# Nanobody substitutions against a DRTGG domain-containing protein

The target was a DRTGG domain-containing protein from an Armatimonadota bacterium, possibly a single domain of it. The site was a largely helical surface with adjoining loops, and the binder was a 124-residue nanobody. All structures and binding effects here were computed, not measured.

Target sequence: MRWSDLVAALDATEAVSAPDFEFENCAAADLLSDILGTDKEDFVILTGQASPQAIRTAIAVGALGMVVVRGKHLPAETIALAENHGVPLAVTRLRMFETCVTAGEHLWTSPSIKS

Starting nanobody: EVQLVESGGGLVQPGGSLRLSCAASGRISSLGIMGWYRQAPGKGRELVAGILTGDGITGYADSVKGRFTISRDNAKNTLYLQMNSLRPEDTAVYYCAFKEFERRGGKRKRYEYWGQGTLVTVSS

Predicted structure:
Amino acid sequence: MRWSDLVAALDATEAVSAPDFEFENCAAADLLSDILGTDKEDFVILTGQASPQAIRTAIAVGALGMVVVRGKHLPAETIALAENHGVPLAVTRLRMFETCVTAGEHLWTSPSIKS
Amino acid sequence: EVQLVESGGGLVQPGGSLRLSCAASGRISSLGIMGWYRQAPGKGRELVAGILTGDGITGYADSVKGRFTISRDNAKNTLYLQMNSLRPEDTAVYYCAFKEFERRGGKRKRYEYWGQGTLVTVSS
């Protein structure tokens, strides 16, 4: 699945953009401790966390990008940190359940799934 | 380079406790994760617990939540795993790992460093 397709499917606003990329998984979590329990490859984080700590977590676990749900306001420090480390960052108005369903539909039906 | 050496493994009865240590040598960056992994006989290696080297935020596998505690002593450059209420299914070789992600010239590069492991056996 491509990042641009996910952003479009979620009607998301990019706070930090990057060149488009493919990813194979999502990790959905509202607690940063649950993101640390993930051992996935080539994944995008779906989270309700808007803090700079969420960005540092994404960097540490090697996430390809992050989507914040529920239309949360992103602090300037969060945006700056993501921008400085090249972490693609978007916000959707969808709640976590709808976000996961939408991402799952596109992730498993995408014609660009091959490596 | 980073080297990791685990210690503190051994034989313990169910319900017992054990503390693992991981001595790190070399530079541990503030943008990585240190963690404990385990591998039971015939199983794949699984994450047990992790700690961010910058913020100290911790995370646990569901199977060990409430029983295990990860901590780090930065002055000694040592990672710990306190294991309480041990069960036979906790029997495994436990590995210390450090993983970091570095960006250079717009590219991401992942580094992993692993210890050699320490055996924990929980048996009645």

Numbering is sequential along each chain, not by an antibody scheme. Initially, the nanobody's CDR2 lay against target Leu36, Gln53, Arg56 and Thr57, while CDR3 reached target Asp39, Glu41, Ala63, Leu64, His85 and Gly86. Each round altered the working design, the best so far. Residues belong to the nanobody unless marked as the target's.

## Round 1: Phe101Gln, Arg110Asn

With glutamine in place of Phe101 and asparagine in place of Arg110, both in CDR3, predicted binding was comparable, and the starting design stayed. Like phenylalanine, glutamine only grazed target Ile59. Asparagine lost the salt bridge to target Glu41, which suggested that this charge pair contributed little.

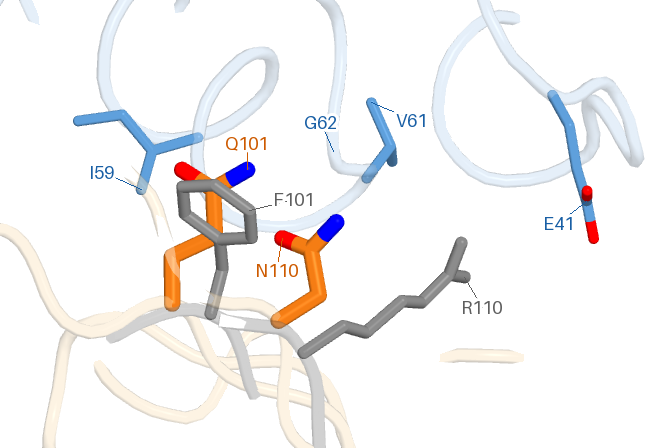
Positions 101 and 110 near target Glu41, Ile59, Val61 and Gly62, with old side chains gray, new ones orange and target residues blue. These views use one predicted model apiece and draw its polar contacts as dashes; the text follows the consensus of the predictions, so the two can differ.

## Round 2: Gly54Ser, Phe101Thr

According to the model, serine in place of Gly54 (CDR2) and threonine in place of Phe101 increased binding, and both were kept. Serine merely brushed target Arg56, but the small, polar threonine hydrogen-bonded to the backbone of target Ile59. Arg110 left target Glu41 to bond with the backbone of target Ala60 and Val61. These backbone bonds plausibly helped, though neither substitution was tested alone.

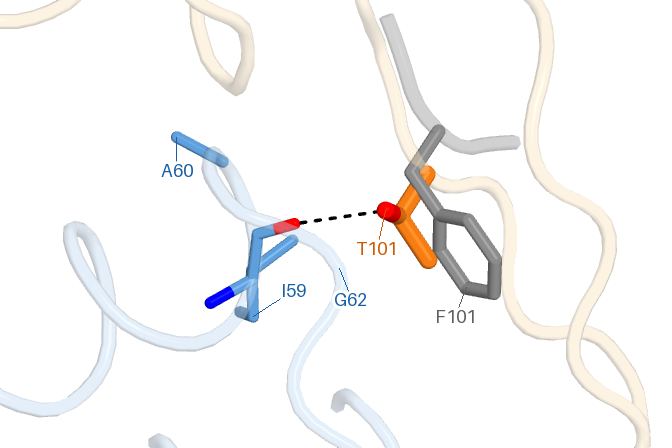
Threonine in place of Phe101, beside target Ile59, Ala60 and Gly62.

## Round 3: Asp55Asn, Gly59Ile, Arg103Lys

The variant with asparagine in place of Asp55, isoleucine in place of Gly59 and lysine in place of Arg103 showed far poorer predicted binding and was dropped. No reliable pose emerged. In CDR2, Gly59 had lain close to target Ser33 and Leu36, perhaps leaving no room for isoleucine. In CDR3, Arg103 had bonded to the backbone of target Ala63 and Gly86.

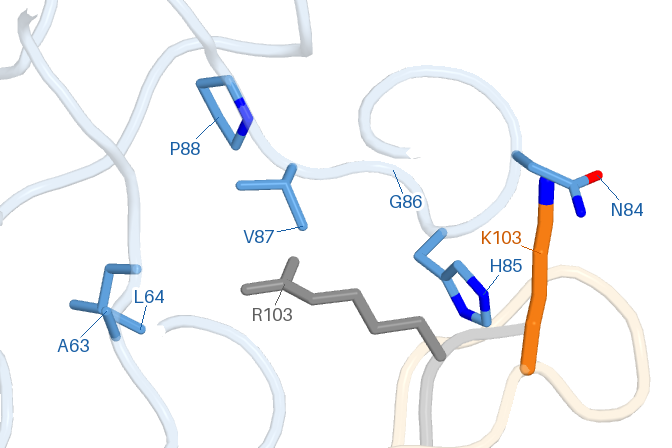
Lysine in place of Arg103, near target Ala63, His85 and Gly86.

## Round 4: Ile57Leu

Swapping in leucine in place of Ile57 (CDR2) gave a stronger predicted binder, the new working design. Leucine kept the packing on target Leu32 and Leu36 but left target Gln53, while framework Leu47 gained contact with target Asp39. Branching farther from the backbone may have suited this hydrophobic patch.

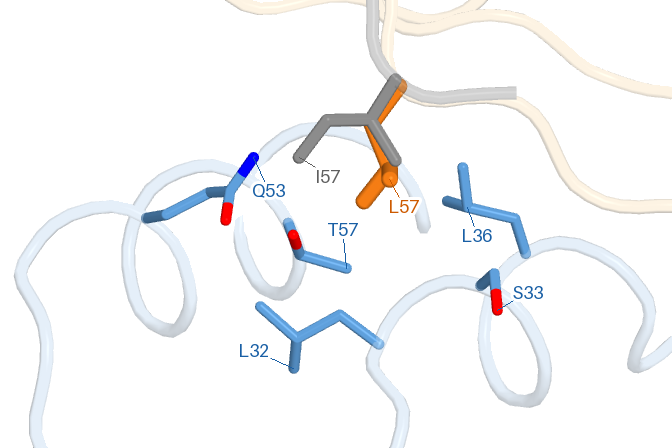
Leucine in place of Ile57, near target Leu32, Leu36 and Gln53.

## Round 5: Ser54Glu, Arg110Tyr

With glutamate in place of Ser54 and tyrosine in place of Arg110, the nanobody was a much weaker predicted hit and was discarded. It could not be placed with confidence. Tyrosine lacks the guanidinium group, a versatile hydrogen-bond donor, that had probably tied Arg110 to target Ala60 and Val61.

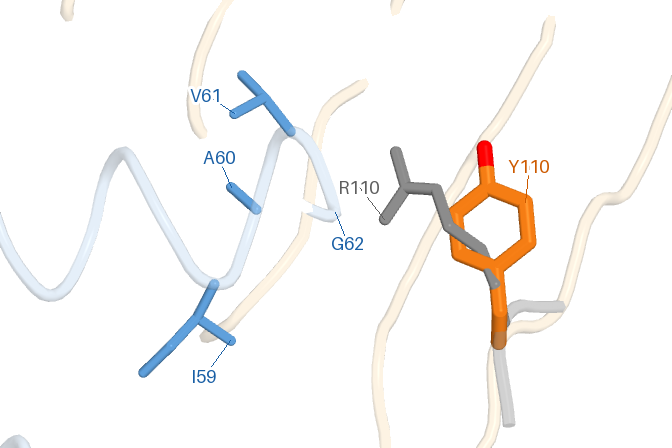
Tyrosine in place of Arg110, laid onto the earlier pose beside target Ala60 and Val61.

## Round 6: Leu31Tyr

Tyrosine in place of Leu31 (CDR1) decreased modelled binding, so leucine stayed. Leucine had packed on target Arg56 and His85; the ring kept His85 but traded Arg56 for target Ile59. New CDR3 contacts evidently did not compensate.

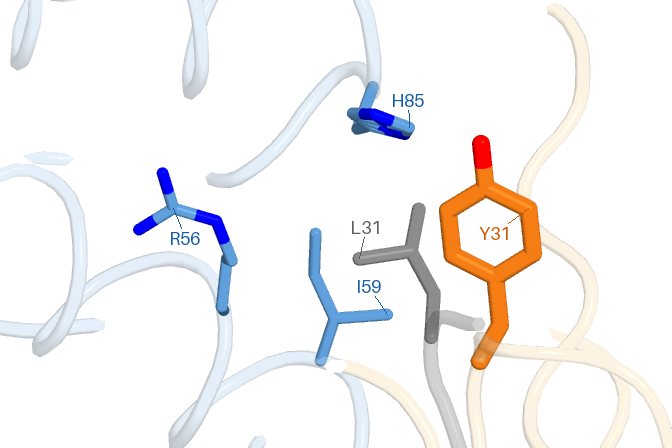
Tyrosine in place of Leu31, among target Arg56, Ile59 and His85.

## Round 7: Ser54Thr, Arg110Gly

The variant with threonine in place of Ser54 and glycine in place of Arg110 showed much poorer predicted binding and was set aside. Its pose was uncertain. Threonine was a modest change, so the likelier cause was losing the entire side chain that had lain across target Val61 and Gly62.

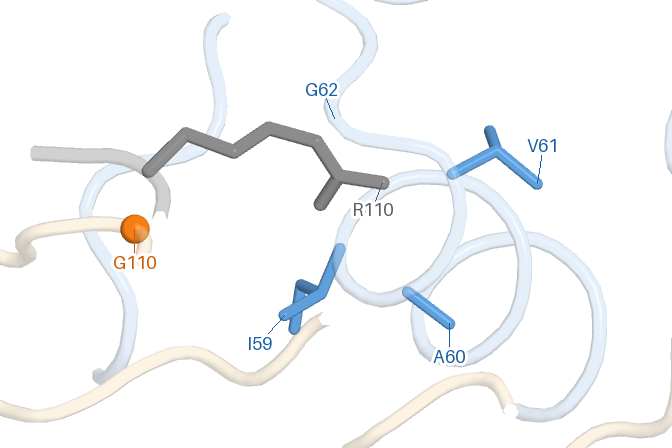
Glycine in place of Arg110, laid onto the earlier pose beside target Val61 and Gly62.

## Round 8: Lys107Leu, Arg108Phe

Leucine in place of Lys107 and phenylalanine in place of Arg108, both in CDR3, left an equally good predicted binder and were not adopted. Position 107 made no lasting target contact either way. Phenylalanine lost arginine's bond to the backbone of target Gly62 but packed on that residue and target Leu64, perhaps an even exchange.

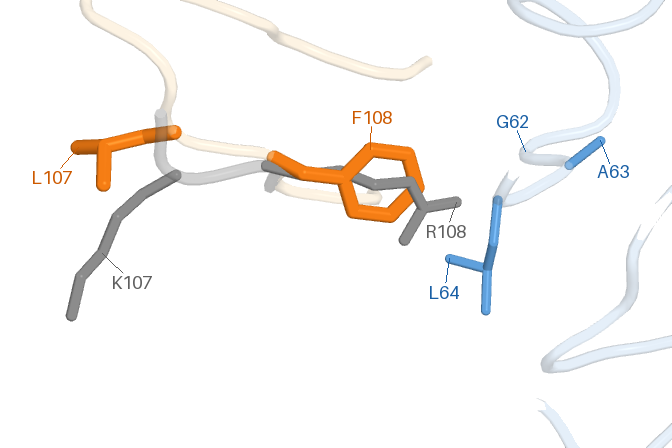
Leucine in place of Lys107 and phenylalanine in place of Arg108, near target Gly62, Ala63 and Leu64.

## Round 9: Gly32Leu, Asp55Tyr

With leucine in place of Gly32 (CDR1) and tyrosine in place of Asp55, the predicted hit was far weaker and was dropped. No dependable pose was found. Gly32 had just touched target Ala60, and Asp55 had hydrogen-bonded to target Gln53; added bulk at either could have been responsible.

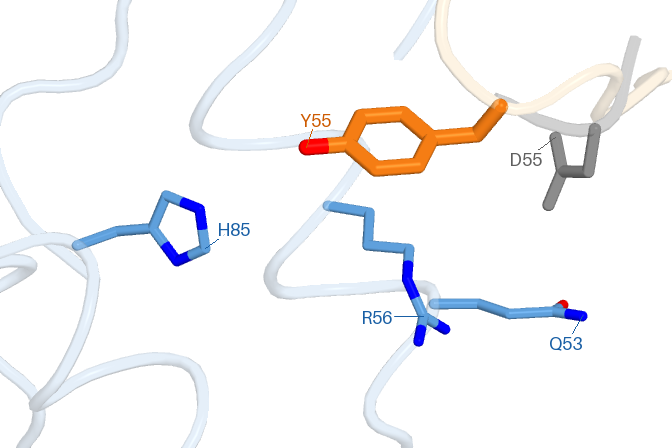
Tyrosine in place of Asp55, near target Gln53, Arg56 and His85.

## Round 10: Leu31Phe

In the model, phenylalanine in place of Leu31 decreased binding and was not kept. Like tyrosine, it packed on target Ile59 and His85 and lost target Arg56. That implicated the ring itself rather than tyrosine's hydroxyl.

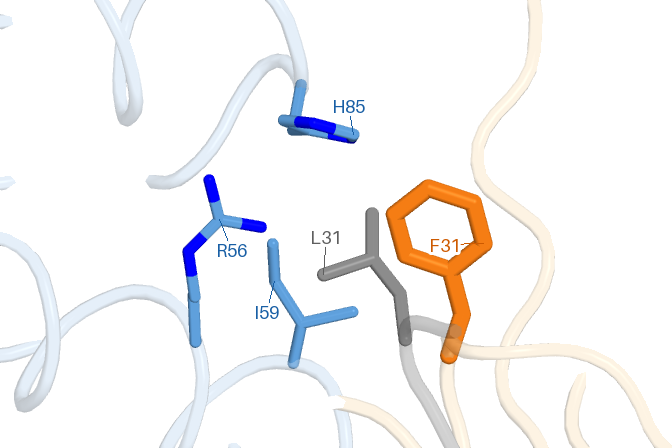
Phenylalanine in place of Leu31, among target Arg56, Ile59 and His85.

## Round 11: Ser54Trp, Arg110Met

The variant with tryptophan in place of Ser54 and methionine in place of Arg110 showed far poorer computed binding and was discarded. Tryptophan gained packing on target Arg56, but methionine only skimmed target Gly62. Its side chain is long but donates no hydrogen bonds, and losing those to target Ala60 and Val61 probably mattered.

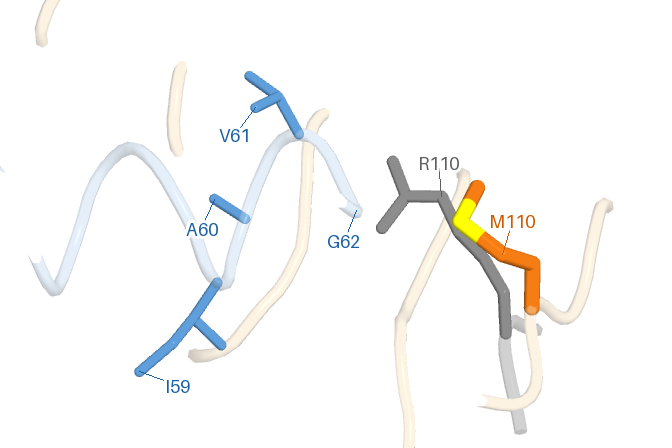
Methionine in place of Arg110, beside target Ala60, Val61 and Gly62.

## Round 12: Ile33Asn, Leu57Ile, Arg108Tyr

Asparagine in place of Ile33 (CDR1), isoleucine in place of Leu57 and tyrosine in place of Arg108 left a much weaker predicted binder, and none was retained. Asparagine still met target Ala60, though as a polar group against a methyl. Isoleucine loosened the packing on target Leu32 and Leu36, consistent with round 4. Tyrosine kept target Leu64 but lost the bond to target Gly62.

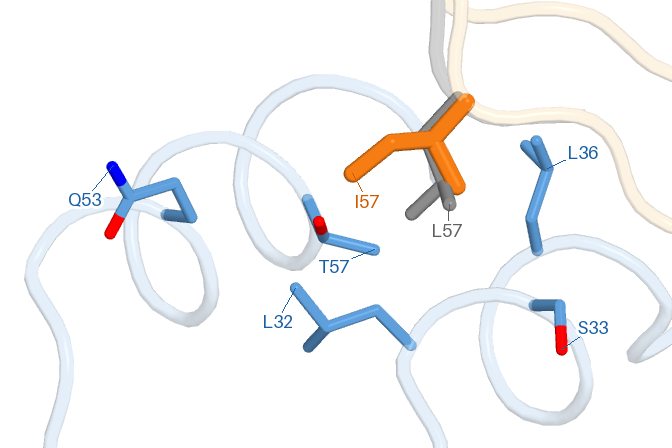
Isoleucine in place of Leu57, near target Leu32, Ser33 and Leu36.

## Round 13: Ser54Tyr, Asp55Asn, Arg103His

With tyrosine in place of Ser54, asparagine in place of Asp55 and histidine in place of Arg103, the predicted hit was comparable, and the working design stood. Tyrosine packed on target Arg56, while asparagine lost the bond to target Gln53. Histidine packed on target His85 and Gly86, bonding to target Asn84's backbone instead of Gly86's. This tolerance cast suspicion away from Asn55 in round 3 and from bulk at 54 in round 11.

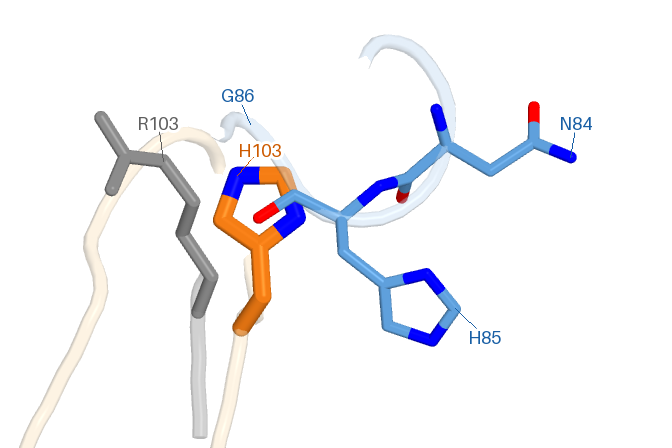
Histidine in place of Arg103, beside target Asn84, His85 and Gly86.

## Round 14: Leu31Phe, Gly59Pro

Phenylalanine in place of Leu31 with proline in place of Gly59 sharply decreased modelled binding, and the pair was dropped. The pose became unreliable. Phenylalanine alone had cost less, so proline probably added harm, stiffening or crowding the strand beside target Ser33, Leu36 and Gly37.

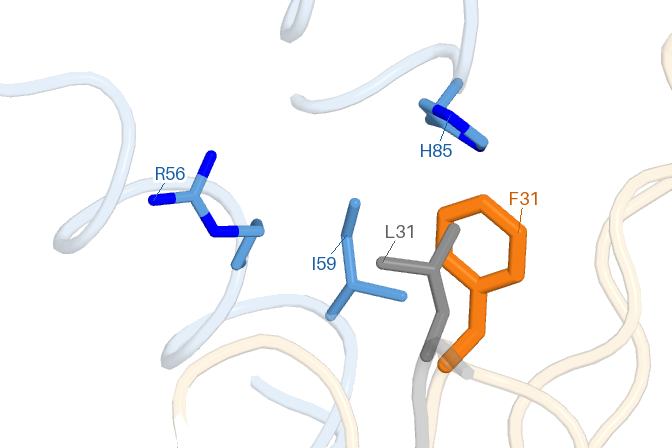
Phenylalanine in place of Leu31, laid onto the earlier pose among target Arg56, Ile59 and His85.

## Round 15: Ile33Phe, Arg110Leu

The variant with phenylalanine in place of Ile33 and leucine in place of Arg110 showed much poorer predicted binding and was set aside. It had no convincing pose. Both original residues had contacted target Ala60: the ring may have crowded it, and leucine's side chain could not bond to its backbone.

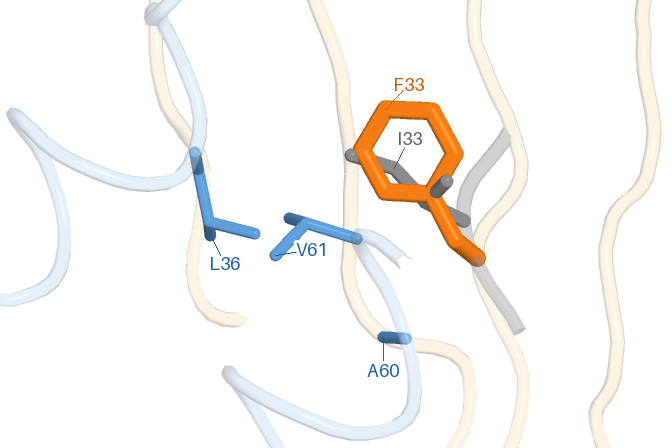
Phenylalanine in place of Ile33, near target Leu36, Ala60 and Val61.

## Round 16: Gly50Ser, Ser54Arg, Arg108Ile

Serine in place of Gly50 (CDR2), arginine in place of Ser54 and isoleucine in place of Arg108 left a far weaker predicted binder, which was discarded. Without a trustworthy pose, the cause stayed unclear. Arg54 might have repelled target Arg56, and isoleucine could not reproduce arginine's bond to target Gly62.

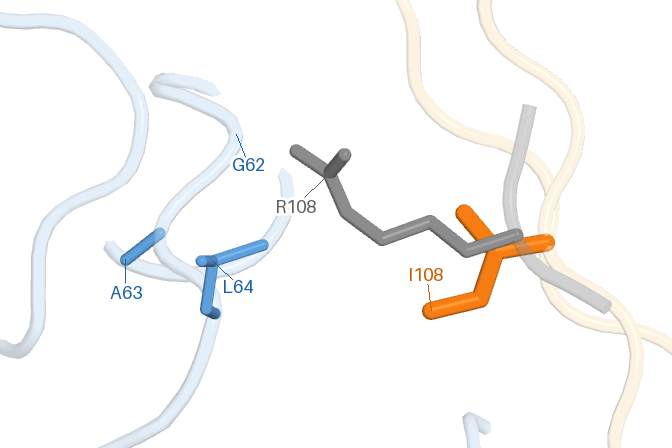
Isoleucine in place of Arg108, laid onto the earlier pose near target Gly62, Ala63 and Leu64.

## Round 17: Gly50Lys

With lysine in place of Gly50, the predicted hit was comparable, so glycine stayed. Glycine had only brushed target Leu36; lysine packed on it and bonded to the backbone of target Thr38. Arg110 meanwhile lost its packing on target Val61. There was evidently room here, but the new contacts brought no net gain.

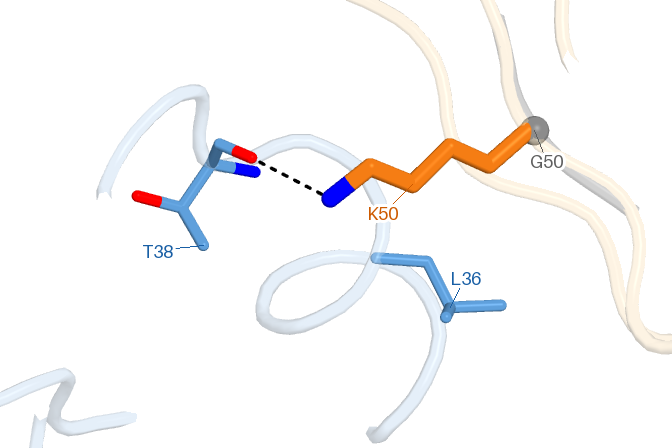
Lysine in place of Gly50, beside target Leu36 and Thr38.

## Round 18: Gly50Asn, Thr58Ser, Arg103Tyr

According to the model, asparagine in place of Gly50, serine in place of Thr58 (CDR2) and tyrosine in place of Arg103 increased binding, and all were kept. Asparagine packed on target Leu36 and bonded to its backbone. Serine, like threonine, only grazed the target. Where arginine had engaged target Gly86, tyrosine spread across target Ile59, His85, Gly86, Val87 and Pro88 and bonded to target Ala63's backbone. A ring with a hydroxyl seemed suited to this largely nonpolar surface, though no substitution was isolated.

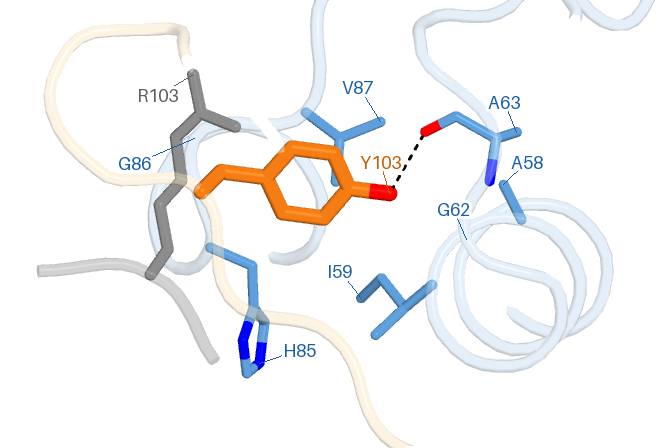
Tyrosine in place of Arg103, among target Ile59, Ala63, His85, Gly86 and Val87.

## Round 19: Leu57Ser

The variant with serine in place of Leu57 showed far poorer predicted binding, so leucine stayed. No reliable pose remained. Leucine had covered target Leu32, Ser33 and Leu36, and serine was presumably too small and polar for that patch.

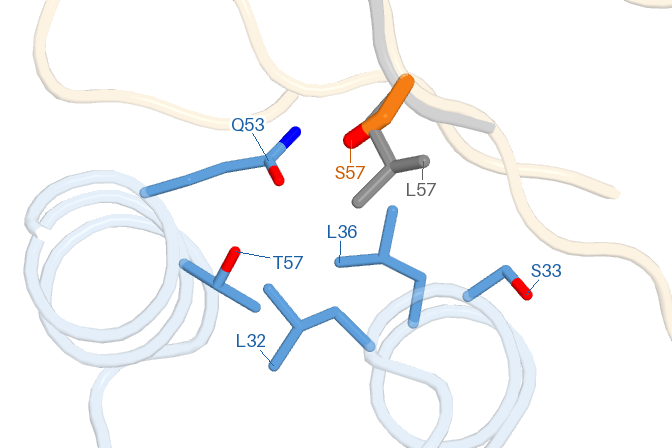
Serine in place of Leu57, laid onto the earlier pose near target Leu32, Ser33 and Leu36.

## The resulting design

The best design came from round 18 and carried Asn50, Ser54, Leu57, Ser58, Thr101 and Tyr103. Its predicted binding was far better than the start's, with a confidently modelled interface.

Final nanobody: EVQLVESGGGLVQPGGSLRLSCAASGRISSLGIMGWYRQAPGKGRELVANILTSDGLSGYADSVKGRFTISRDNAKNTLYLQMNSLRPEDTAVYYCAFKETEYRGGKRKRYEYWGQGTLVTVSS

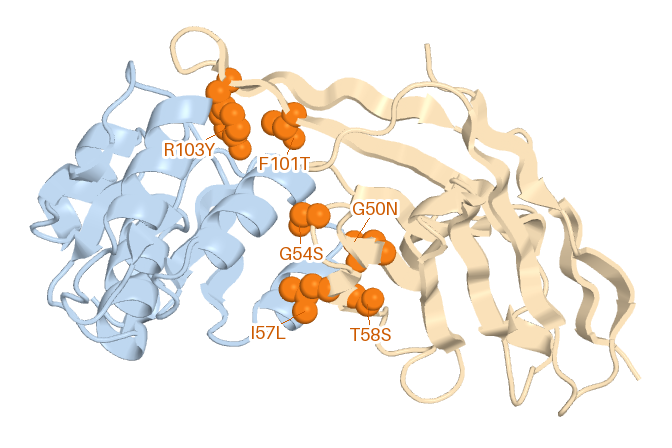
The final complex, with the target pale blue, the nanobody pale orange and side chains that differ from the start as orange spheres.

## What the predictions favored

The predictions favored hydrophobic packing combined with hydrogen bonds to the target's backbone. Single substitutions gave the clearest evidence: leucine at 57, against target Leu32 and Leu36, beat isoleucine and serine, and leucine at 31, against target Arg56 and His85, beat aromatic rings. Ile33, Leu47 and Leu52 supplied further packing.

Combined substitutions favored side chains able to donate hydrogen bonds: asparagine at 50 by target Leu36, threonine at 101 by target Ile59, and tyrosine at 103 by target Ala63. Once Arg110 had engaged the backbone around target Ala60, every variant replacing it fared far worse, although each carried another change. Positions 54, 55, 107 and 108 accepted some alternatives.

Overall, the models argued against shrinking Leu57, putting a ring at 31 or removing Arg110's backbone bonding, and more tentatively against replacing Gly32, Ile33 or Gly59.